The target was a general stress protein with an FMN-binding split barrel domain, from an unclassified Candidatus Omnitrophota bacterium; this sequence may be just one domain of it.

Target: MNREEVTDLIKDAGFGYLATTEGSQPRVRPMMPYLTEDGRELLVALLGRSRSIAQIKQNPKVEFCFVDRKMCYCRIVGKAKITGDAVKKAILWDNIPMLKQYFAGPQDQNFVLAEVTIESVEAMTPHQREPQAIRF

Starting binder, a 75-residue minibinder: MEGRNPEVRRLAAELADARRSAGISDEGVSNQLGVIDAGDEENARKFVLLPPFEPDDRRRLADLIERLIEAVRRS

In silico complex, binder last:
């Protein structure tokens, strides 16, 4: 798979699975992240009461997994940071329509932004013997 | 929802309360009810997946969404 195919996989999957840690315990939940156009970050909306906020603050090391219907998948290793960047919140708001069901707007106090800086990407198809590293 | 039968209006009020208890913005309730009222059941059901909810909040929200879908279908 190439970068464009992985970008399409992320879009077509609809949801990714975000792995965090809580002490020594792995935690996983579905998320609908937005891959920035420069390919450097995944933007994630969290509710202000989400346990993911404390987990990310304690350990910023995270991983996303996306799987499509063809059993192709990618794993994205990164570091998450809780921020309040208004421009990035607006980008996420404009690109993830379901956010309108949870929040009043990009400036809603319950709308928390996590920025995941991408460190590595691996992709796999059913026809491969080993994961392929993808340069973003 | 104002033009809807009393059951739909009652369930919409319960949904707004459940959202408030889960810490979700009141302003978003109109958008959510609009999705349900339009019969977009797939997107209506996706609501409880993002963002991840605490188990009791999720259970209550999911139940109310299913009951609203059915009530809108009947009206």
């Amino acid at each position: 798979m190439n970068r464009e195919e992985v970008t399409d996989l992320i879009k077509d999957a609809g949801f990714g699975y975000l792995a965090t840690t809580e002490g020594s315990q792995p935690r996983v939940r579905p998320m609908m992240p937005y891959l920035t156009e420069d390919g450097r970050e995944l933007l994630v909306a969290l509710l202000g009461r989400s346990r993911s906020i404390a987990q990310i603050k304690q350990n910023p090391k995270v991983e996303f997994c996306f799987v499509d219907r063809k059993m192709c998948y990618c794993r994205i290793v990164g570091k998450a940071k809780i921020t309040g960047d208004a421009v990035k919140k607006a980008i996420l708001w404009d690109n993830i329509p379901m956010l309108k069901q949870y929040f009043a707007g990009p400036q809603d106090q319950n709308f928390v932004l996590a920025e995941v800086t991408i460190e590595s990407v691996e992709a796999m198809t059913p026809h491969q013997r080993e994961p392929q590293a993808i340069r973003f | 929802m104002e033009g809807r039968n009393p059951e739909v209006r009652r369930l919409a009020a319960e949904l707004a309360d459940a959202r408030r208890s889960a810490g979700i913005s009141d302003e978003g309730v109109s958008n959510q009810l609009g999705v349900i009222d339009a019969g977009d059941e797939e997107n209506a059901r996706k609501f409880v997946l993002l963002p991840p909810f605490e188990p009791d909040d999720r259970r209550r929200l999911a139940d109310l969404i299913e009951r609203l879908i059915e009530a809108v279908r009947r009206s």

The site included target strands carrying Arg29 and Leu47, loops carrying Phe15, Arg49 and Phe103, and helical residues such as Arg51, Gln101 and Tyr102. All structures and binding outcomes here were computed, and none was measured. Mutations were always in the binder, and each design was compared with the incumbent, the best one so far.

## Design 1

Alanine 22 to isoleucine came with valine 72 to leucine. Ala22's backbone had hydrogen-bonded to target Arg49, while Val72 had no steady contact. Predicted affinity fell. No reliable pose emerged, so crowding near target Arg49 was only a guess.

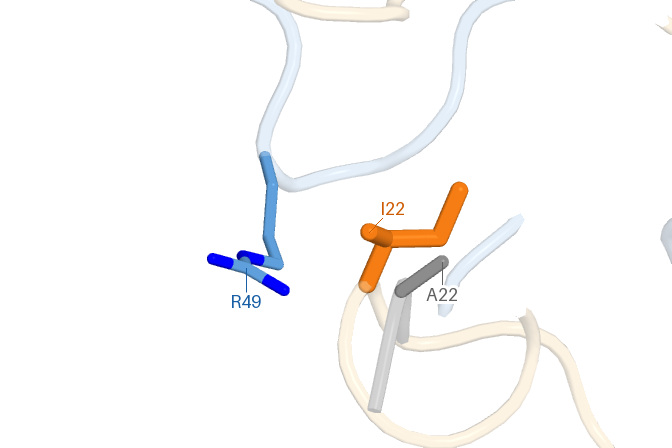
Alanine 22 to isoleucine by target Arg49, with the old side chain gray, the new one orange and target residues blue. Here and below, any dashes link polar atoms that lie close in one sampled model; the text counts only contacts that most of the models share.

## Design 2

Arginine 19 to histidine was paired with glutamate 27 to leucine. Arg19 had hydrogen-bonded to target Gln101's backbone, and Glu27 had rested against target Ala104. The pair loosened predicted binding sharply. The binder could not be placed confidently; histidine may have lacked arginine's reach.

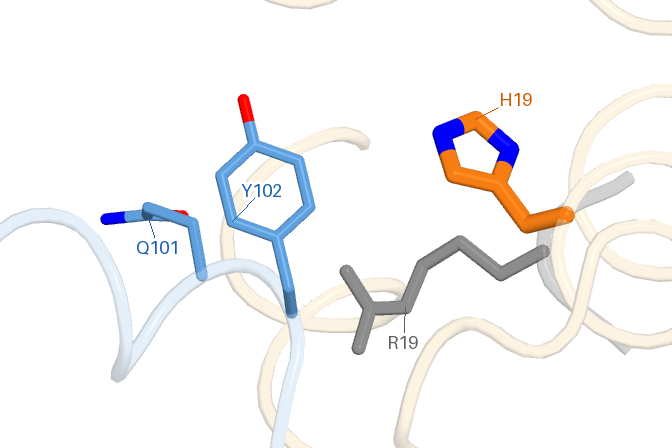
Arginine 19 to histidine, with target Gln101 and Tyr102.

## Design 3

Next came isoleucine 24 to valine and valine 35 to serine. Ile24 had packed against target Leu47 and Tyr102, and Val35 had grazed target Gln101. Modelled binding held about steady. Val24 kept both contacts, suggesting a smaller branched side chain sufficed, and Ser35 made no steady contact.

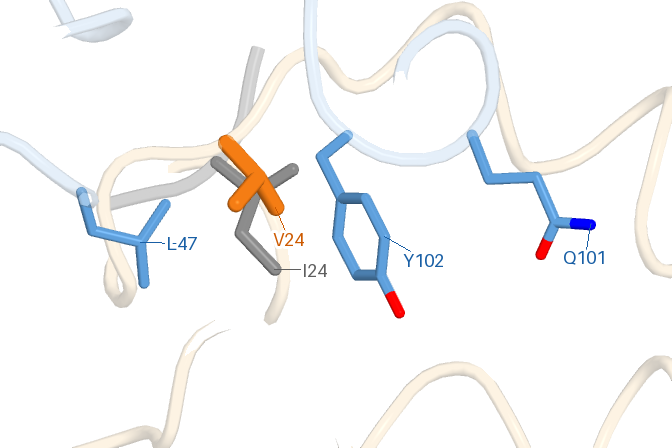
Isoleucine 24 to valine, with target Leu47, Gln101 and Tyr102.

## Design 4

Leucine 50 to methionine accompanied phenylalanine 53 to isoleucine. Leu50 had touched target Phe15, Met31, Met32 and Tyr102, and Phe53 had lain against target Leu47 and Tyr102. Computed target engagement was reduced, with no dependable pose. Both replacements were hydrophobic, so shape probably mattered too.

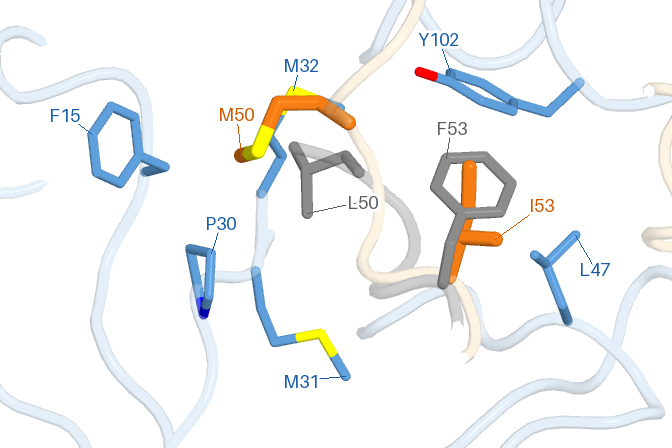
Leucine 50 to methionine and phenylalanine 53 to isoleucine, around target Phe15, Leu47 and Tyr102.

## Design 5

This design combined serine 25 to alanine with proline 51 to methionine. Ser25 had made a backbone hydrogen bond with target Tyr102 and touched Phe103; Pro51 had contacted target Leu47 and Tyr102. Predicted affinity rose greatly, and this became the incumbent.

Met51 reached target Ala45, Leu46 and Phe103 as well as proline's partners, while Ala25 only brushed the target. A long, flexible side chain filling a hydrophobic recess was the likeliest explanation, though neither mutation was tested alone.

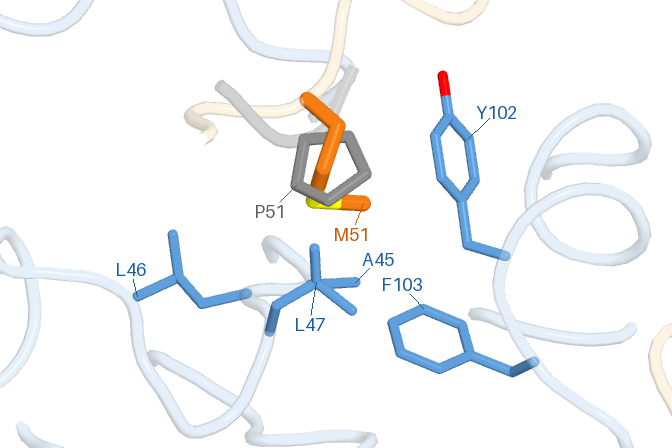
Proline 51 to methionine, with target Ala45, Leu46, Leu47, Tyr102 and Phe103.

## Design 6

Arginine 19 to glutamine came with phenylalanine 53 to histidine. Arg19 had bonded to target Gln101's backbone, and Phe53 had covered target Leu47 and Tyr102. Together they loosened predicted binding greatly.

Gln19 lost its contact, His53 hydrogen-bonded to target Arg29 and Ser52 instead, and binder Met51 left target Leu46 and Phe103. The new polar bonds apparently could not replace the lost interactions.

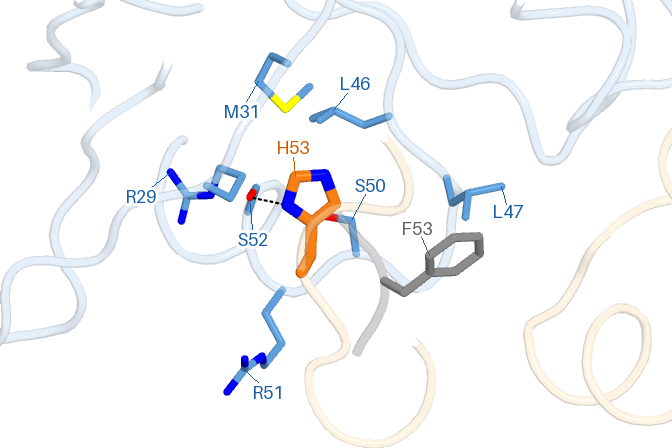
Phenylalanine 53 to histidine, with target Arg29, Leu47 and Ser52.

## Design 7

The mutations were serine 30 to lysine and glutamate 54 to leucine. Ser30 had skimmed target Lys100 and Gln101, and Glu54 had formed a salt bridge with target Arg51. Modelled binding stayed roughly level. Lys30 had no steady partner and Leu54 leaned on target Arg49, so the bridge seemed dispensable or was offset by that packing.

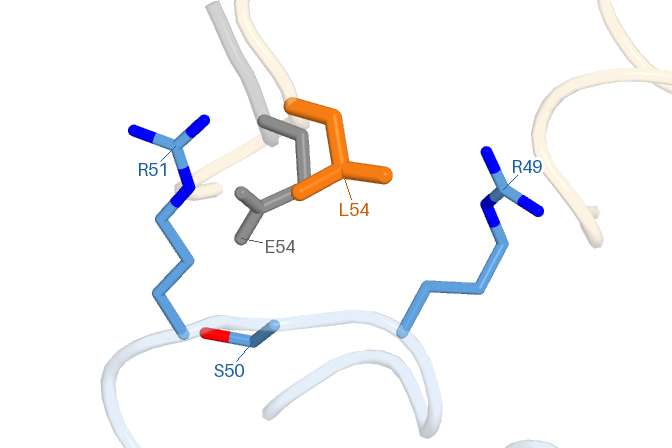
Glutamate 54 to leucine, with target Arg49, Ser50 and Arg51.

## Design 8

Alanine 22 to valine was joined by phenylalanine 53 to valine. In the incumbent, Ala22 had lightly touched target Leu47 and Arg49, while Phe53 had packed against target Leu47 and Tyr102. Computed engagement was much reduced.

Val22 only grazed target Arg49, Val53 hardly reached target Leu47, and binder Met51 again lost target Leu46 and Phe103. The aromatic ring may have helped seat its neighbor.

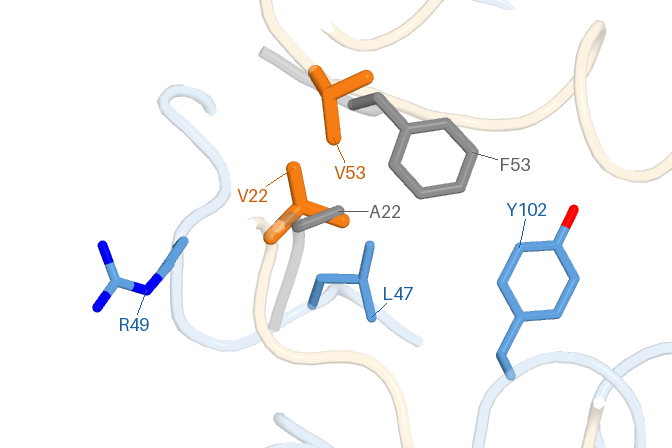
Phenylalanine 53 to valine and alanine 22 to valine, with target Leu47, Arg49 and Tyr102.

## Design 9

Glycine 28 to alanine was paired with proline 52 to glutamate. Gly28 had brushed target Lys100, Phe103 and Ala104; Pro52 had touched target Arg29, Met31 and Leu46 and bonded to Ser50 through its backbone. Predicted affinity rose, making this the incumbent.

Ala28 nestled against target Gln101, Tyr102 and Phe103. Glu52 formed a salt bridge with target Arg29 and hydrogen bonds with target Ser50, Ser52 and the Arg51 backbone. A carboxylate suited that basic, polar patch, although either mutation could have supplied the gain.

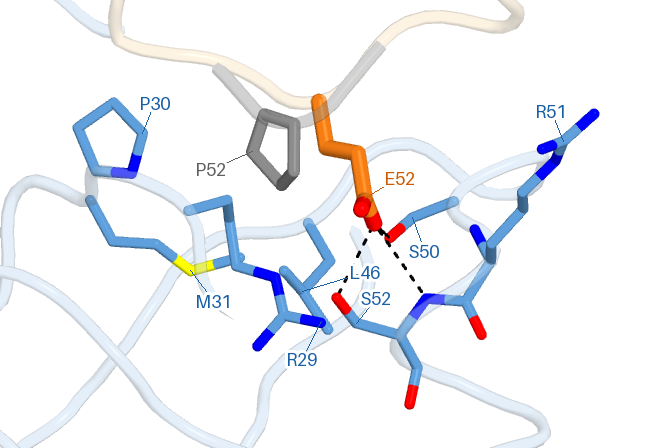
Proline 52 to glutamate, with target Arg29, Ser50, Arg51 and Ser52.

## Design 10

Alanine 28 to lysine came with lysine 46 to isoleucine. Ala28 had sat against target Gln101, Tyr102 and Phe103, and Lys46 against target Met98. The pair loosened predicted binding severely, leaving no trustworthy pose. Lysine may have been too large for alanine's niche.

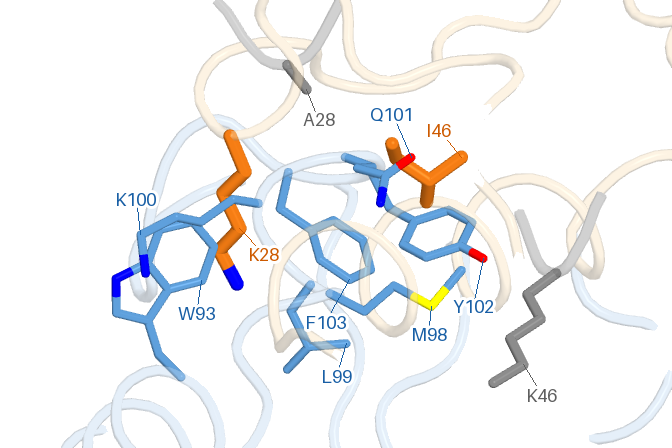
Alanine 28 to lysine and lysine 46 to isoleucine, laid onto the earlier pose by target Met98, Tyr102 and Phe103.

## Design 11

Next were valine 35 to alanine and phenylalanine 53 to arginine. Val35 had no steady contact, whereas Phe53 had lain on target Leu47 and Tyr102. Modelled binding dropped steeply, and the pose was uncertain. Since position 35 had tolerated serine, the likelier cause was a positive charge on a hydrophobic patch near target Arg49.

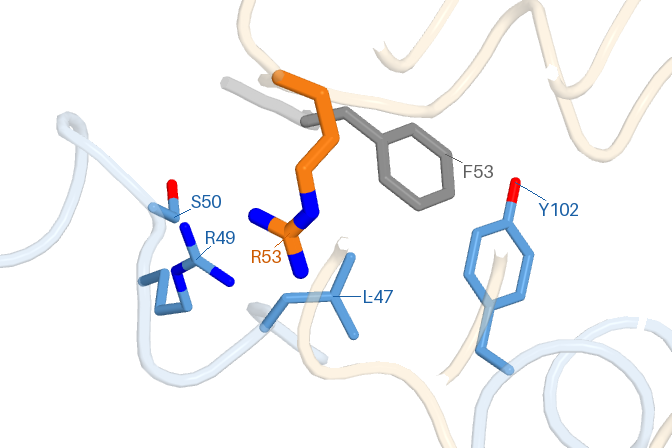
Phenylalanine 53 to arginine, with target Leu47, Arg49, Ser50 and Tyr102.

## Design 12

Glutamine 32 to leucine accompanied methionine 51 to arginine. Gln32 had just reached target Gln101, while Met51 had filled the recess around target Leu47, Tyr102 and Phe103. Computed engagement was greatly reduced. No reliable pose supported an explanation, but burying a charge there would likely have been costly.

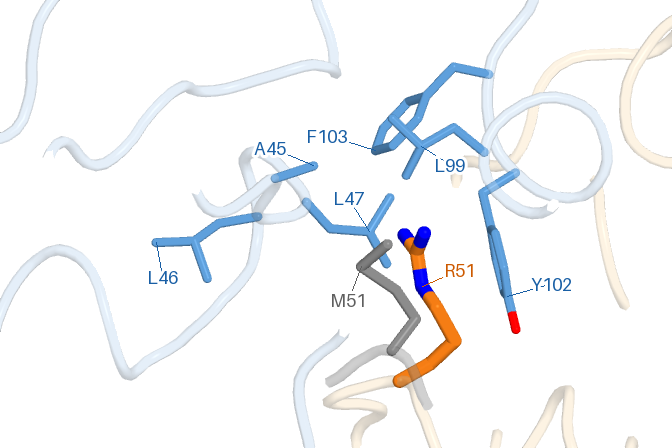
Methionine 51 to arginine, with target Leu46, Leu47, Tyr102 and Phe103.

## Design 13

This design carried glutamate 52 to glutamine and proline 55 to tryptophan. Glu52 had bonded to target Arg29, Ser50, Arg51 and Ser52, and Pro55 had touched target Arg51. Predicted affinity fell sharply.

Gln52 held no steady contact, and Trp55 settled on target Leu47 as the interface rearranged. Either the lost charge or the added bulk could have been responsible.

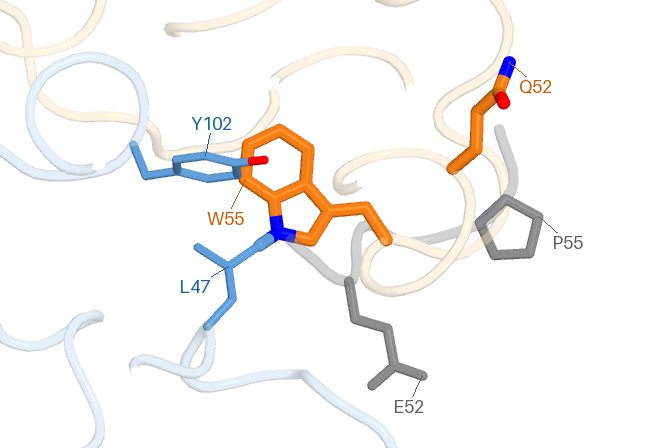
Glutamate 52 to glutamine and proline 55 to tryptophan by target Leu47 and Tyr102, with the old binder laid onto the new pose.

## Design 14

Arginine 4 to tyrosine came with arginine 59 to alanine. Neither arginine had touched the target steadily. The pair tightened predicted binding, and this became the incumbent.

Neither replacement made steady contact, though binder Val29 gained packing on target Lys100 and binder Met51 lost target Ala45. The contacts did not explain the gain; less positive charge facing a basic site was one possibility.

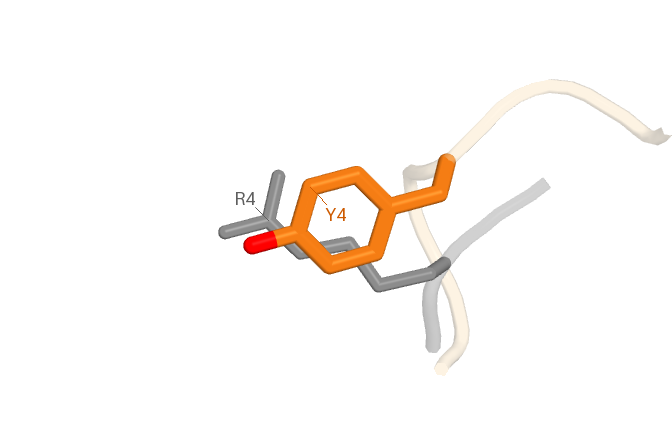
Arginine 4 to tyrosine, with no target residue near enough to draw.

## Design 15

The mutations were alanine 28 to arginine and phenylalanine 53 to tryptophan. Ala28 had contacted target Tyr102 and Phe103, and Phe53 target Leu47 and Tyr102. Modelled binding dropped.

Trp53 kept both partners. Arg28 reached target Trp93 and bonded to the backbone of target Phe103 and Ala104, but binder Val29 lost its backbone bond to target Lys100. The longer side chain probably displaced the loop.

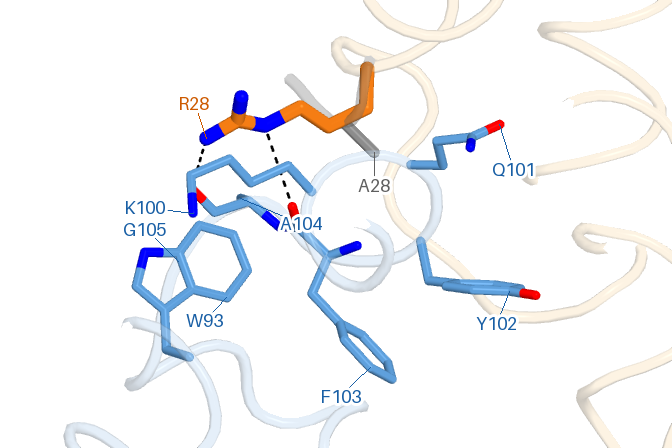
Alanine 28 to arginine, with target Trp93, Lys100, Phe103 and Ala104.

## Design 16

Leucine 50 to isoleucine was paired with glutamate 52 to isoleucine. Leu50 had rested on target Phe15 and Met32, and Glu52 had bonded to target Arg29, Ser50 and Ser52. Computed engagement was much reduced.

Ile50 traded target Met32 for Tyr102, and Ile52 merely packed against target Tyr102. Losing the salt bridge and hydrogen bonds plausibly contributed, as with glutamine at this position.

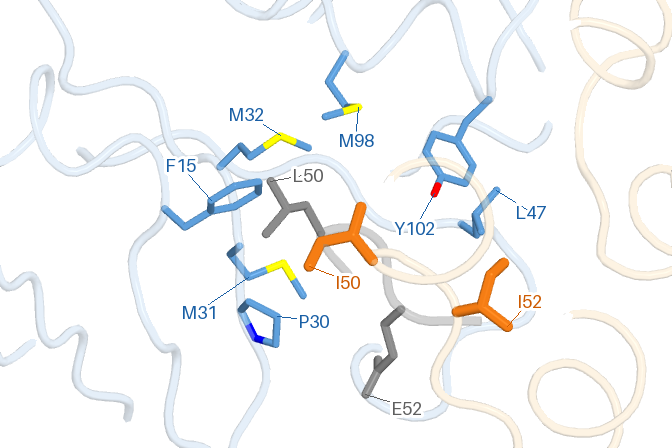
Leucine 50 to isoleucine and glutamate 52 to isoleucine, with target Phe15, Met32 and Tyr102.

## Design 17

Phenylalanine 47 to aspartate accompanied leucine 50 to glycine. Phe47 had packed against target Gln101 and Tyr102, bonding to the latter through its backbone; Leu50 had covered target Phe15 and Met32. Predicted affinity fell steeply.

Asp47 hydrogen-bonded to target Tyr102 but lost Gln101, and Gly50 scarcely touched the target. Removing so much hydrophobic surface probably outweighed the added bond.

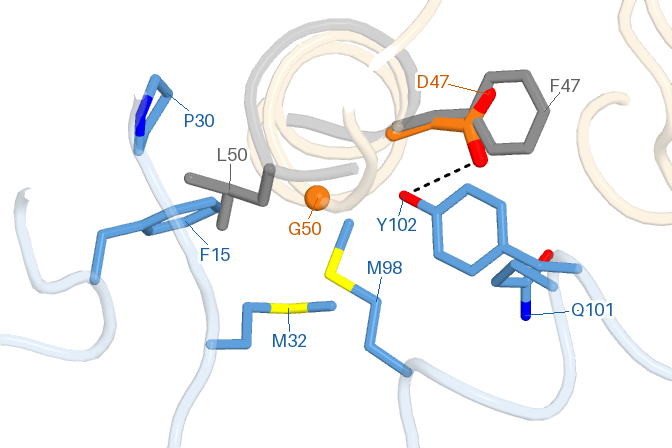
Phenylalanine 47 to aspartate and leucine 50 to glycine, with target Phe15, Met32, Gln101 and Tyr102.

## Design 18

Glycine 23 to phenylalanine came with isoleucine 24 to valine. Gly23's backbone had bonded to target Asn110, and Ile24 had touched target Tyr102. The pair loosened predicted binding greatly.

Phe23 kept that bond and added packing on target Arg49, while Val24 contacted target Leu47 and Tyr102. However, binder Ala28 lost its packing and Val29 its backbone bond. Valine had been tolerated earlier, so suspicion fell on replacing glycine, which allows backbone angles that other residues disfavor.

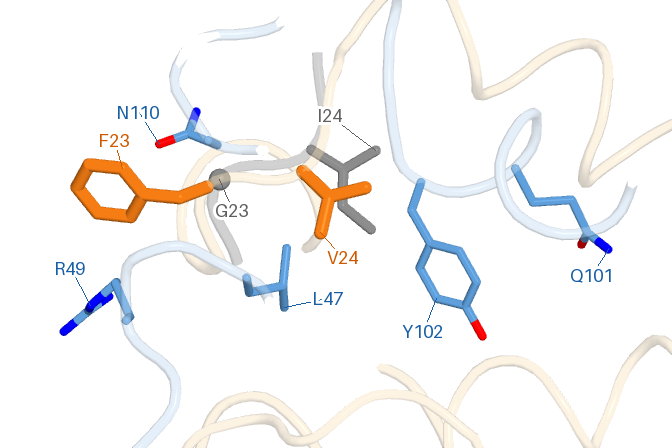
Glycine 23 to phenylalanine and isoleucine 24 to valine, with target Leu47, Arg49, Tyr102 and Asn110.

## Design 19

Glycine 23 to glutamine was combined with alanine 28 to isoleucine. Gly23 had bonded to target Asn110, and Ala28 had sat against target Tyr102 and Phe103. Modelled binding dropped sharply.

Gln23 kept the bond and touched target Arg49, but Ile28 packed only on target Gln101, and binder Val29 lost target Lys100. Added bulk at either position may have shifted the loop.

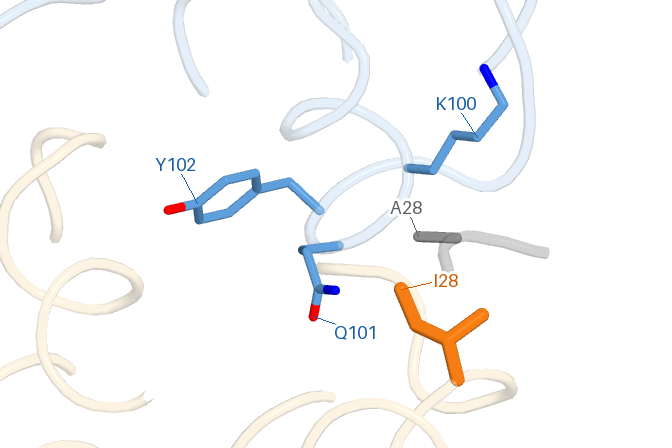
Alanine 28 to isoleucine by target Lys100, Gln101 and Tyr102, with the old binder laid onto the new pose.

## What the predictions favored

Design 14 was the best overall, with a confidently modelled interface and far better predicted binding than the start. It carried Tyr4, Ala25, Ala28, Met51, Glu52 and Ala59.

Final binder: MEGYNPEVRRLAAELADARRSAGIADEAVSNQLGVIDAGDEENARKFVLLMEFEPDDRARLADLIERLIEAVRRS

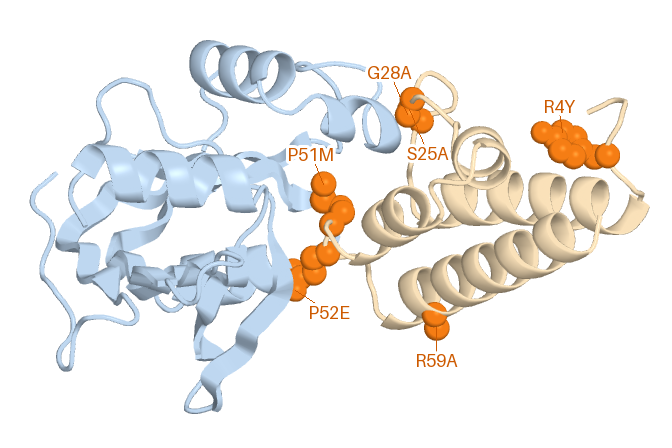
The final complex, with the target pale blue, the binder pale orange and side chains that differ from the start as orange spheres.

Mutations always came in pairs, so preferences at single positions remained inferences. The predictions favored hydrophobic cover around target Tyr102: binder Phe47 against it, Met51 reaching target Leu46, Leu47 and Phe103, and Phe53 on target Leu47. Binder Leu50 covered target Phe15 and Met32 alongside. Every design replacing Leu50 or Phe53 fared worse, even with other hydrophobic residues.

At the basic edge, they favored glutamate at binder position 52, facing target Arg29, Ser50 and Ser52, while binder Glu54 seemed replaceable. On the other side, they favored binder Arg19 reaching target Gln101's backbone, and a compact loop with Gly23, alanine at 28 and isoleucine or valine at 24.

They argued against bulk at binder positions 22, 23 and 28, charge at 47, 51 or 53, and neutral replacements for Glu52. New contacts tended not to help when they came at the cost of the central packing or binder Val29's backbone bond to target Lys100.